The binder covered a face of the bacterial thiamine biosynthesis protein ThiS where strands carried leucine, valine and alanine side chains, and glycine-containing loops offered bare backbone for hydrogen bonds. It was a nanobody, numbered here sequentially rather than by an antibody scheme.

Target: MKVRVLKLGHAAKEVEVGAGTTVEEALQASGIEQDGYSVTVNGVGANLSASTREGDVIALVPKVEGGN

Starting binder: QVQLQESGGGLVQPGGSLRLSCAASGSILAIDYHGWYRQAPGKQREPVAISIFADTIEYAEPVKGRFTISRDNAQNKVYLQMNSLKPEDTAVYYCWLFDLDDFNQSWGQGTQVTVSS

The predicted pose of the binder on its target:
């Protein structure tokens, strides 16, 4: 099945994965590094252990450092 | 192929306001991801405001409450309203869009914003 991995402002890749593949596994298959970015699936926050579905968009959203 | 053209940059005094516009041309049916990035001299390009599926908007912490992203789908335009501008907002501002149908991203050429008295 195909899932799509997008690191906003950086890279985007489609990957072929098996049934039961997790978000983390799909990220590893894409070769796109998380680098502390927040993970979403189809625009909704998701954890790395969540299962993926055909045509999912895994988007890495840049975290904004607040602070001093 | 999507093409992006920024406008609305310029020189403004601290505390002033600017409205950046980004015109998108080409075959666009929906804009699921779009936003604004900026690059100050000697720094890496950084996100300023990002809209995800039009329902989720993320702002960089230094601009929260001062900047507002919006869009006009009928005209294929994206806007950045910048209020209460500070010298540290000085940068080249880039429009950014990702088209999920083509699975491709586009960048504008940039528009200079300078905040100085």
């Amino acid at each position: 099945m195909k899932v799509r991995v997008l690191k906003l402002g950086h890279a985007a890749k489609e990957v072929e994965v098996g049934a039961g593949t997790t978000v983390e596994e799909a990220l590893q298959a894409s070769g796109i590094e998380q680098d502390g970015y927040s993970v979403t699936v189809n625009g909704v926050g998701a954890n790395l252990s969540a299962s993926t579905r055909e045509g999912d968009v895994i988007a890495l959203v840049p975290k904004v450092e607040g602070g001093n | 192929q999507v093409q992006l053209q920024e406008s609305g940059g310029g020189l403004v005094q601290p505390g002033g306001s600017l409205r950046l516009s980004c015109a998108a041309s080409g075959s666009i049916l929906a804009i699921d991801y779009h936003g604004w990035y900026r690059q100050a001299p000697g720094k890496q390009r950084e996100p300023v405001a990002i809209s995800i599926f039009a329902d989720t908007i993320e702002y960089a912490e230094p601009v929260k409450g001062r900047f507002t992203i919006s869009r006009d789908n009928a005209q294929n335009k994206v806007y950045l309203q910048m209020n209460s501008l500070k010298p540290e907002d000085t940068a080249v501002y880039y429009c950014w869009l990702f088209d999920l149908d083509d699975f491709n991203q586009s960048w504008g050429q940039g528009t200079q914003v300078t905040v100085s008295s």

Initially, the binder's CDR3 loop lay along target residues Arg4 to Glu14, while CDR2 reached target Asn42, Gly43 and Val61. All structures and binding effects described here were computed, and none was measured. Each mutant was compared with the reference, the best design up to that point.

## Mutant 1

Leucine in place of Ile52, arginine in place of Asp55 and valine in place of Phe103 were examined together. Predicted binding was enhanced, and this mutant became the reference.

Leu52 lay against target Leu8 and Thr40 instead of Val61. Where aspartate had lacked a steady partner, Arg55 hydrogen-bonded to the backbone of target Asn42 and touched Gly43 and Val44. Val103 kept the phenylalanine's contacts except target Glu14. Binder Tyr33 and Thr56 also gained bonds to target Gly43, so a better grip on that loop may have helped, though no swap was isolated.

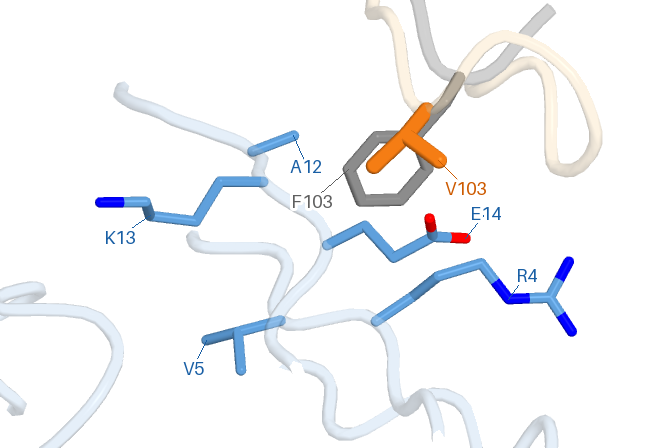
Valine (orange) in place of Phe103 (gray), with target residues including Arg4, Ala12 and Lys13 in blue. Throughout, dashed lines are the polar contacts of just the one model drawn; the text goes by what most predictions agree on, which may be fewer bonds.

## Mutant 2

The binder bearing valine in place of Ile50, leucine in place of Ile57 and methionine in place of Phe98 was predicted to engage ThiS far less tightly than the reference. It could not be placed reliably. Ile50 had touched target Leu8, and Phe98 target Leu6 and Ala12, while Ile57 had no steady partner. Poorer coverage of the hydrophobic patch was a plausible cause.

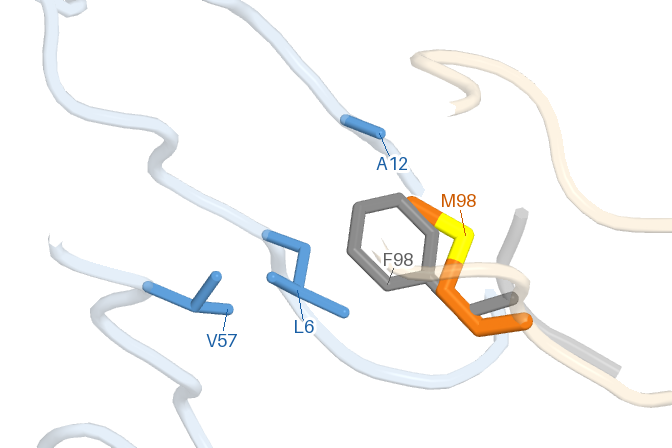
Methionine in place of Phe98, near target Leu6, Ala12 and Val57.

## Mutant 3

Valine in place of Ile50 was evaluated with arginine in place of Gln105. This mutant was predicted to bind far more weakly than the reference, and its pose was uncertain. Gln105 had touched target Leu6 and hydrogen-bonded to the backbone of Lys7, Gly9 and Ala11. Arginine may have failed to replace an amide that both donates and accepts bonds, but the shorter residue 50 could also have been responsible.

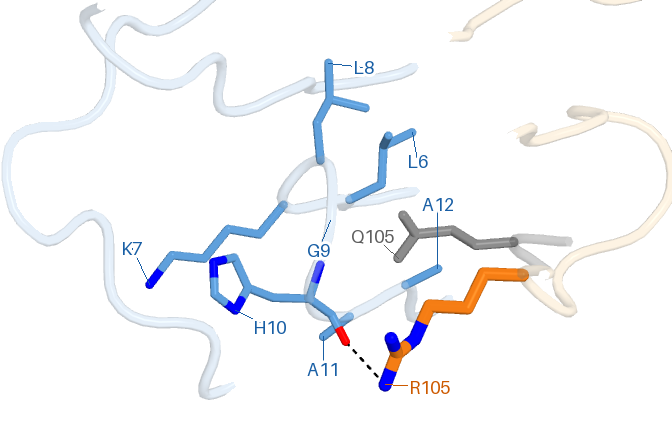
Arginine in place of Gln105, beside target Leu6 through Ala12.

## Mutant 4

Here glutamate in place of Ile50, tyrosine in place of Thr56 and serine in place of Ile57 were examined. Predicted binding was greatly diminished, and no dependable complex emerged. Possible causes included a charge beside hydrophobic target Leu8 and disruption of the hydrogen bonds between binder Thr56 and target Gly43.

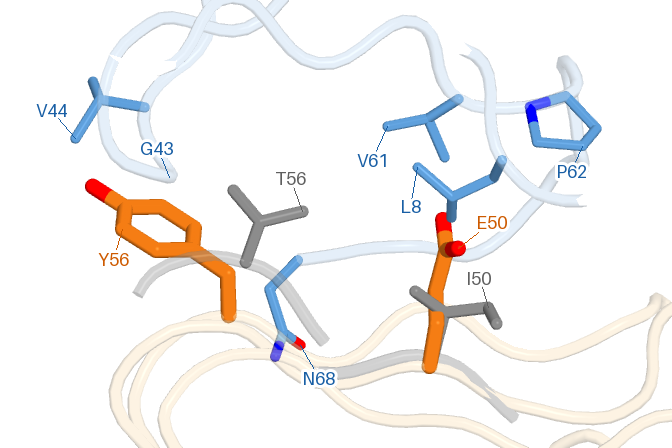
Tyrosine in place of Thr56 and glutamate in place of Ile50, laid onto the earlier pose near target Leu8, Gly43 and Val44.

## Mutant 5

With leucine in place of Ile50, asparagine in place of Thr56 and histidine in place of Val103, the binder was expected to hold ThiS less tightly than the reference. Ile50 had met target Leu8, Thr56 target Gly43, and Val103 target Arg4, Ala12 and Lys13. The new arrangement was too uncertain to show which contact suffered.

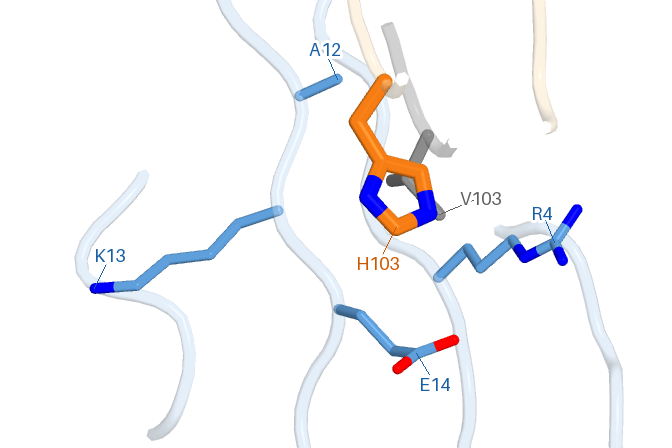
Histidine in place of Val103, near target Arg4, Ala12, Lys13 and Glu14.

## Mutant 6

Threonine in place of Phe53, glutamine in place of Thr56 and histidine in place of Ile57 were evaluated. Modelled binding was weaker than the reference's. Residue 53 shifted from target Asn42 to Gly43, and residue 57 remained unengaged. Gln56 only grazed the target loop that threonine had hydrogen-bonded, and binder Arg55 lost its bond there too, suggesting that these backbone bonds mattered.

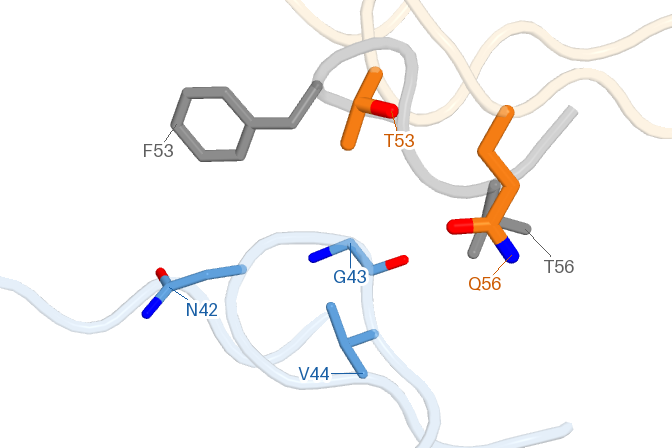
Glutamine in place of Thr56 and threonine in place of Phe53, beside target Asn42, Gly43 and Val44.

## Mutant 7

Glycine in place of Phe53 was examined alone. Predicted binding was essentially unaffected, and the reference stood. The ring had rested on target Asn42, which glycine merely brushed, and binder Arg55 lost its bond to that residue. Neither contact therefore seemed indispensable.

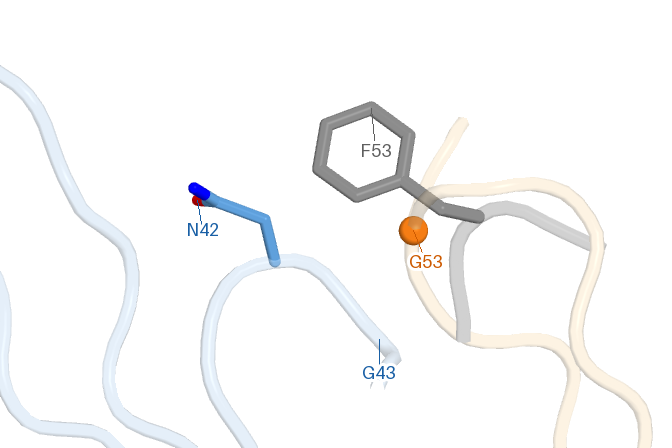
Glycine in place of Phe53, beside target Asn42 and Gly43.

## Mutant 8

The binder carrying threonine in place of Arg55 and serine in place of Trp96 was computed to engage ThiS much less tightly than the reference. No reliable pose was found. Small, polar serine probably could not cover target Leu6 and Leu8 as tryptophan had, although removing arginine from the target's Asn42 loop may have contributed.

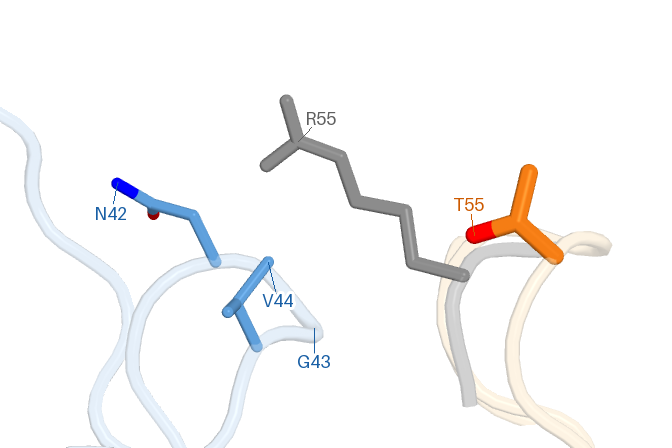
Threonine in place of Arg55, near target Asn42, Gly43 and Val44.

## Mutant 9

Methionine in place of Phe53 was evaluated. This mutant was predicted to bind more strongly and became the reference. Methionine rested on target Asn42 as phenylalanine had, and binder Ile50 gained contact with target Pro62. A flexible chain may have fitted the loop better, but the contacts explained little.

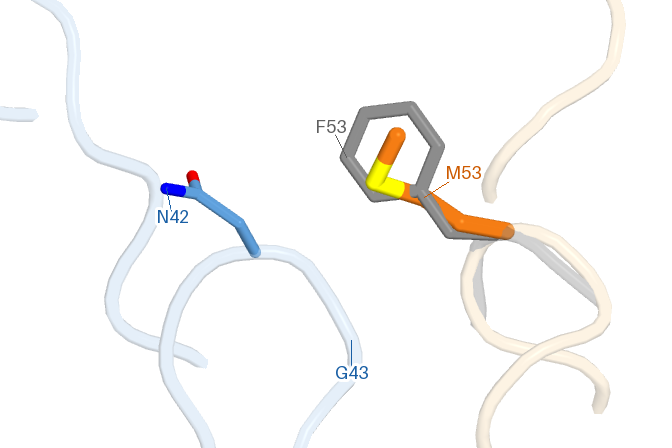
Methionine in place of Phe53, beside target Asn42 and Gly43.

## Mutant 10

Tyrosine in place of Leu52, isoleucine in place of Tyr59 and methionine in place of Gln105 were examined. Computed binding was sharply diminished, with no trustworthy placement. Tyr59 had only skimmed target Val64. More likely, tyrosine crowded the leucine's site at target Leu8 and Thr40, or methionine forfeited the glutamine's hydrogen bonds.

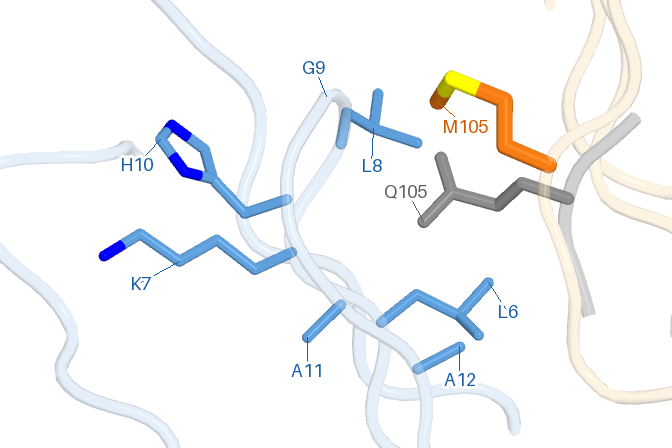
Methionine in place of Gln105, beside target Leu6 through Ala12.

## Mutant 11

The binder bearing valine in place of Trp96, tyrosine in place of Phe98 and tryptophan in place of Val103 was predicted to engage ThiS far less tightly than the reference. Val96 kept target Leu8 but lost Leu6, while Trp103 kept target Arg4 and Glu14 but lost Ala12 and Lys13. Tyr98 retained the phenylalanine's partners. Poorer packing along the strands may have been the cause, along with a lost bond from binder Tyr33 to target Gly43.

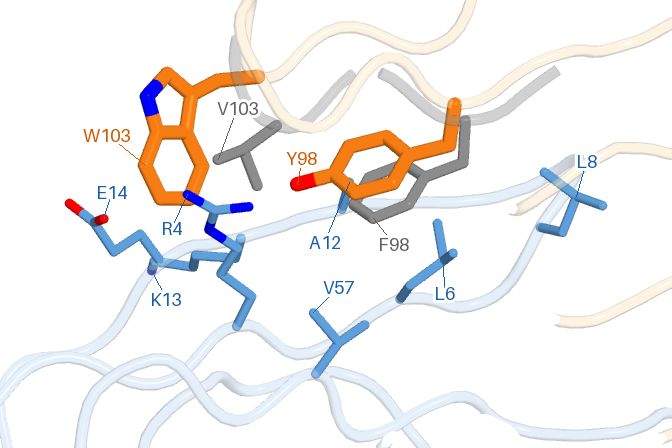
Tryptophan in place of Val103 and tyrosine in place of Phe98, near target Arg4, Leu6, Ala12 and Glu14.

## Mutant 12

Tyrosine in place of Glu58 was evaluated. This mutant was expected to bind about as strongly as the reference and was not retained. Residue 58 exchanged target Val64 for Val61 and Pro62, and a bond to target Gly9 passed from binder Gln105 to Tyr37. Gains and losses apparently balanced.

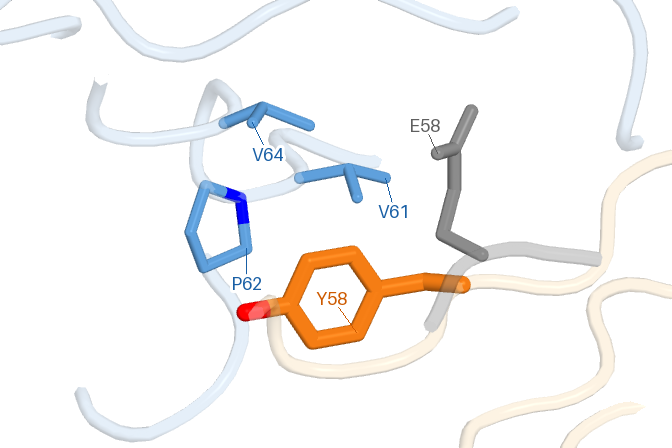
Tyrosine in place of Glu58, near target Val61, Pro62 and Val64.

## Mutant 13

Here threonine in place of Tyr33 and tyrosine in place of Val103 were examined. Predicted binding fell steeply, and the pose was unresolved. Tyr33 had hydrogen-bonded to target Gly43 and touched target Val57, a span probably beyond threonine. The new ring at 103 may also have fitted poorly.

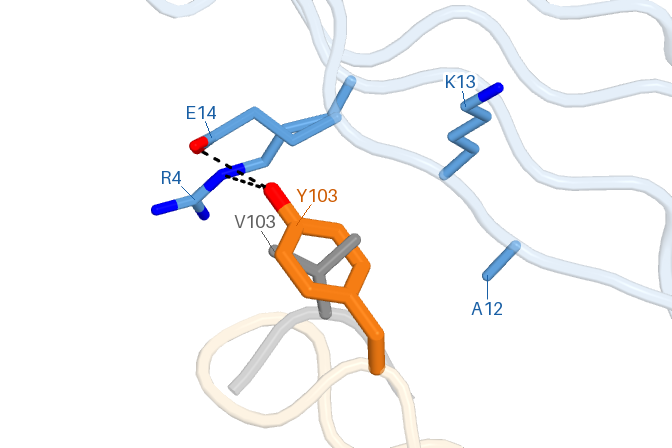
Tyrosine in place of Val103, near target Arg4, Ala12, Lys13 and Glu14.

## Mutant 14

The binder with tyrosine in place of Glu58 and proline in place of Leu100 was predicted to engage ThiS more tightly, and it became the reference. Tyr58 again met target Val61 and Pro62. Pro100 kept the backbone bond to target Arg4 and the contact with Val57, though it no longer packed against Arg4. Since Tyr58 alone had been neutral, proline appeared to make the difference, alone or jointly, perhaps by stiffening CDR3.

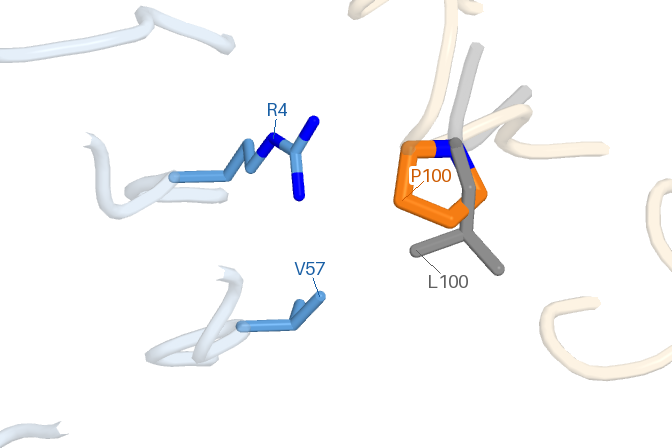
Proline in place of Leu100, beside target Arg4 and Val57.

## Mutant 15

Asparagine in place of Arg55 was evaluated. This mutant was computed to bind more weakly than the reference. Arginine had lain along target Asn42 to Val44, whereas asparagine made no lasting contact, and binder Thr56 lost its main-chain bond to target Gly43. The longer side chain probably helped to seat CDR2.

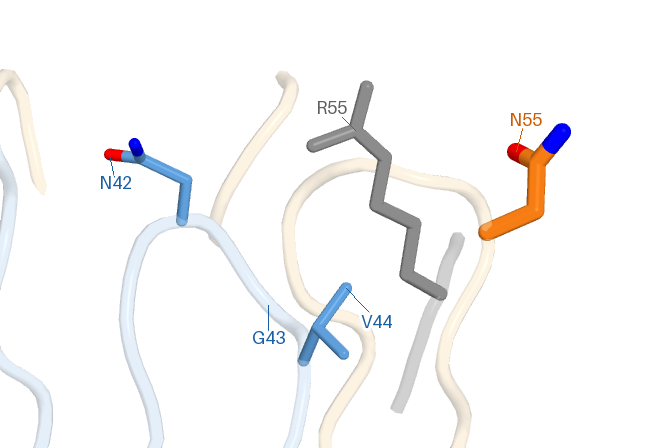
Asparagine in place of Arg55, near target Asn42, Gly43 and Val44.

## Mutant 16

Methionine in place of Tyr58 was examined. Predicted binding was about unchanged, so tyrosine stayed. Methionine kept target Val61 and traded Pro62 for Val64, consistent with a tolerant site.

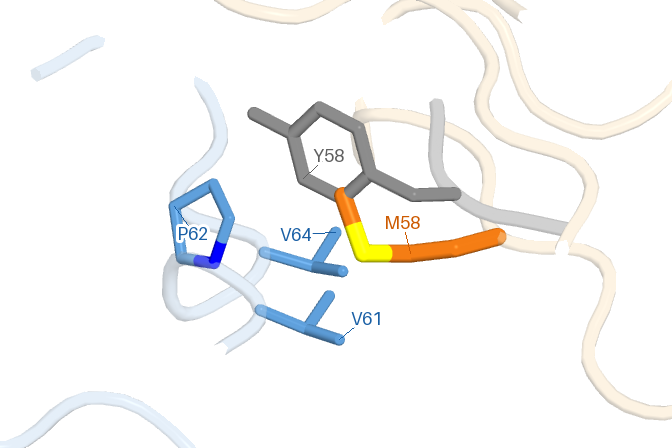
Methionine in place of Tyr58, near target Val61, Pro62 and Val64.

## The resulting design

Mutant 14 was the best overall, carrying Leu52, Met53, Arg55, Tyr58, Pro100 and Val103. It was predicted to bind far better than the starting binder, with moderate confidence in its modelled interface.

Final binder: QVQLQESGGGLVQPGGSLRLSCAASGSILAIDYHGWYRQAPGKQREPVAISLMARTIYYAEPVKGRFTISRDNAQNKVYLQMNSLKPEDTAVYYCWLFDPDDVNQSWGQGTQVTVSS

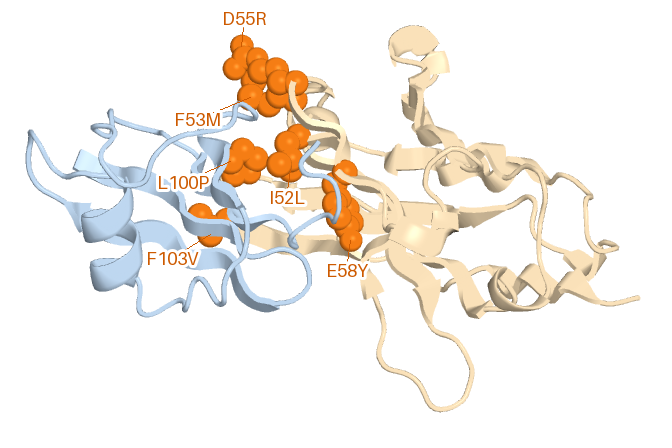
The final complex, with the target pale blue, the binder pale orange and side chains that differ from the start as orange spheres.

The predictions favored hydrophobic cover over the target's strands: binder Trp96, Phe98 and Ile50 around target Leu6 and Leu8, Leu52 on target Thr40 and Ala59, and Tyr33 and Pro100 on target Val57. Around this core they favored polar side chains that reached target backbone, with binder Arg55 and Thr56 at the target's Gly43 loop and Gln105 near target His10. Flexible methionine suited binder position 53, the best design had compact valine at 103, and position 58 accepted varied chemistry.

The clearest swap to avoid was asparagine in place of Arg55. The predictions also disfavored replacing binder Ile50, Thr56 or Gln105, shrinking Tyr33 or Trp96, and putting rings at 103, although those swaps were seen only in combinations.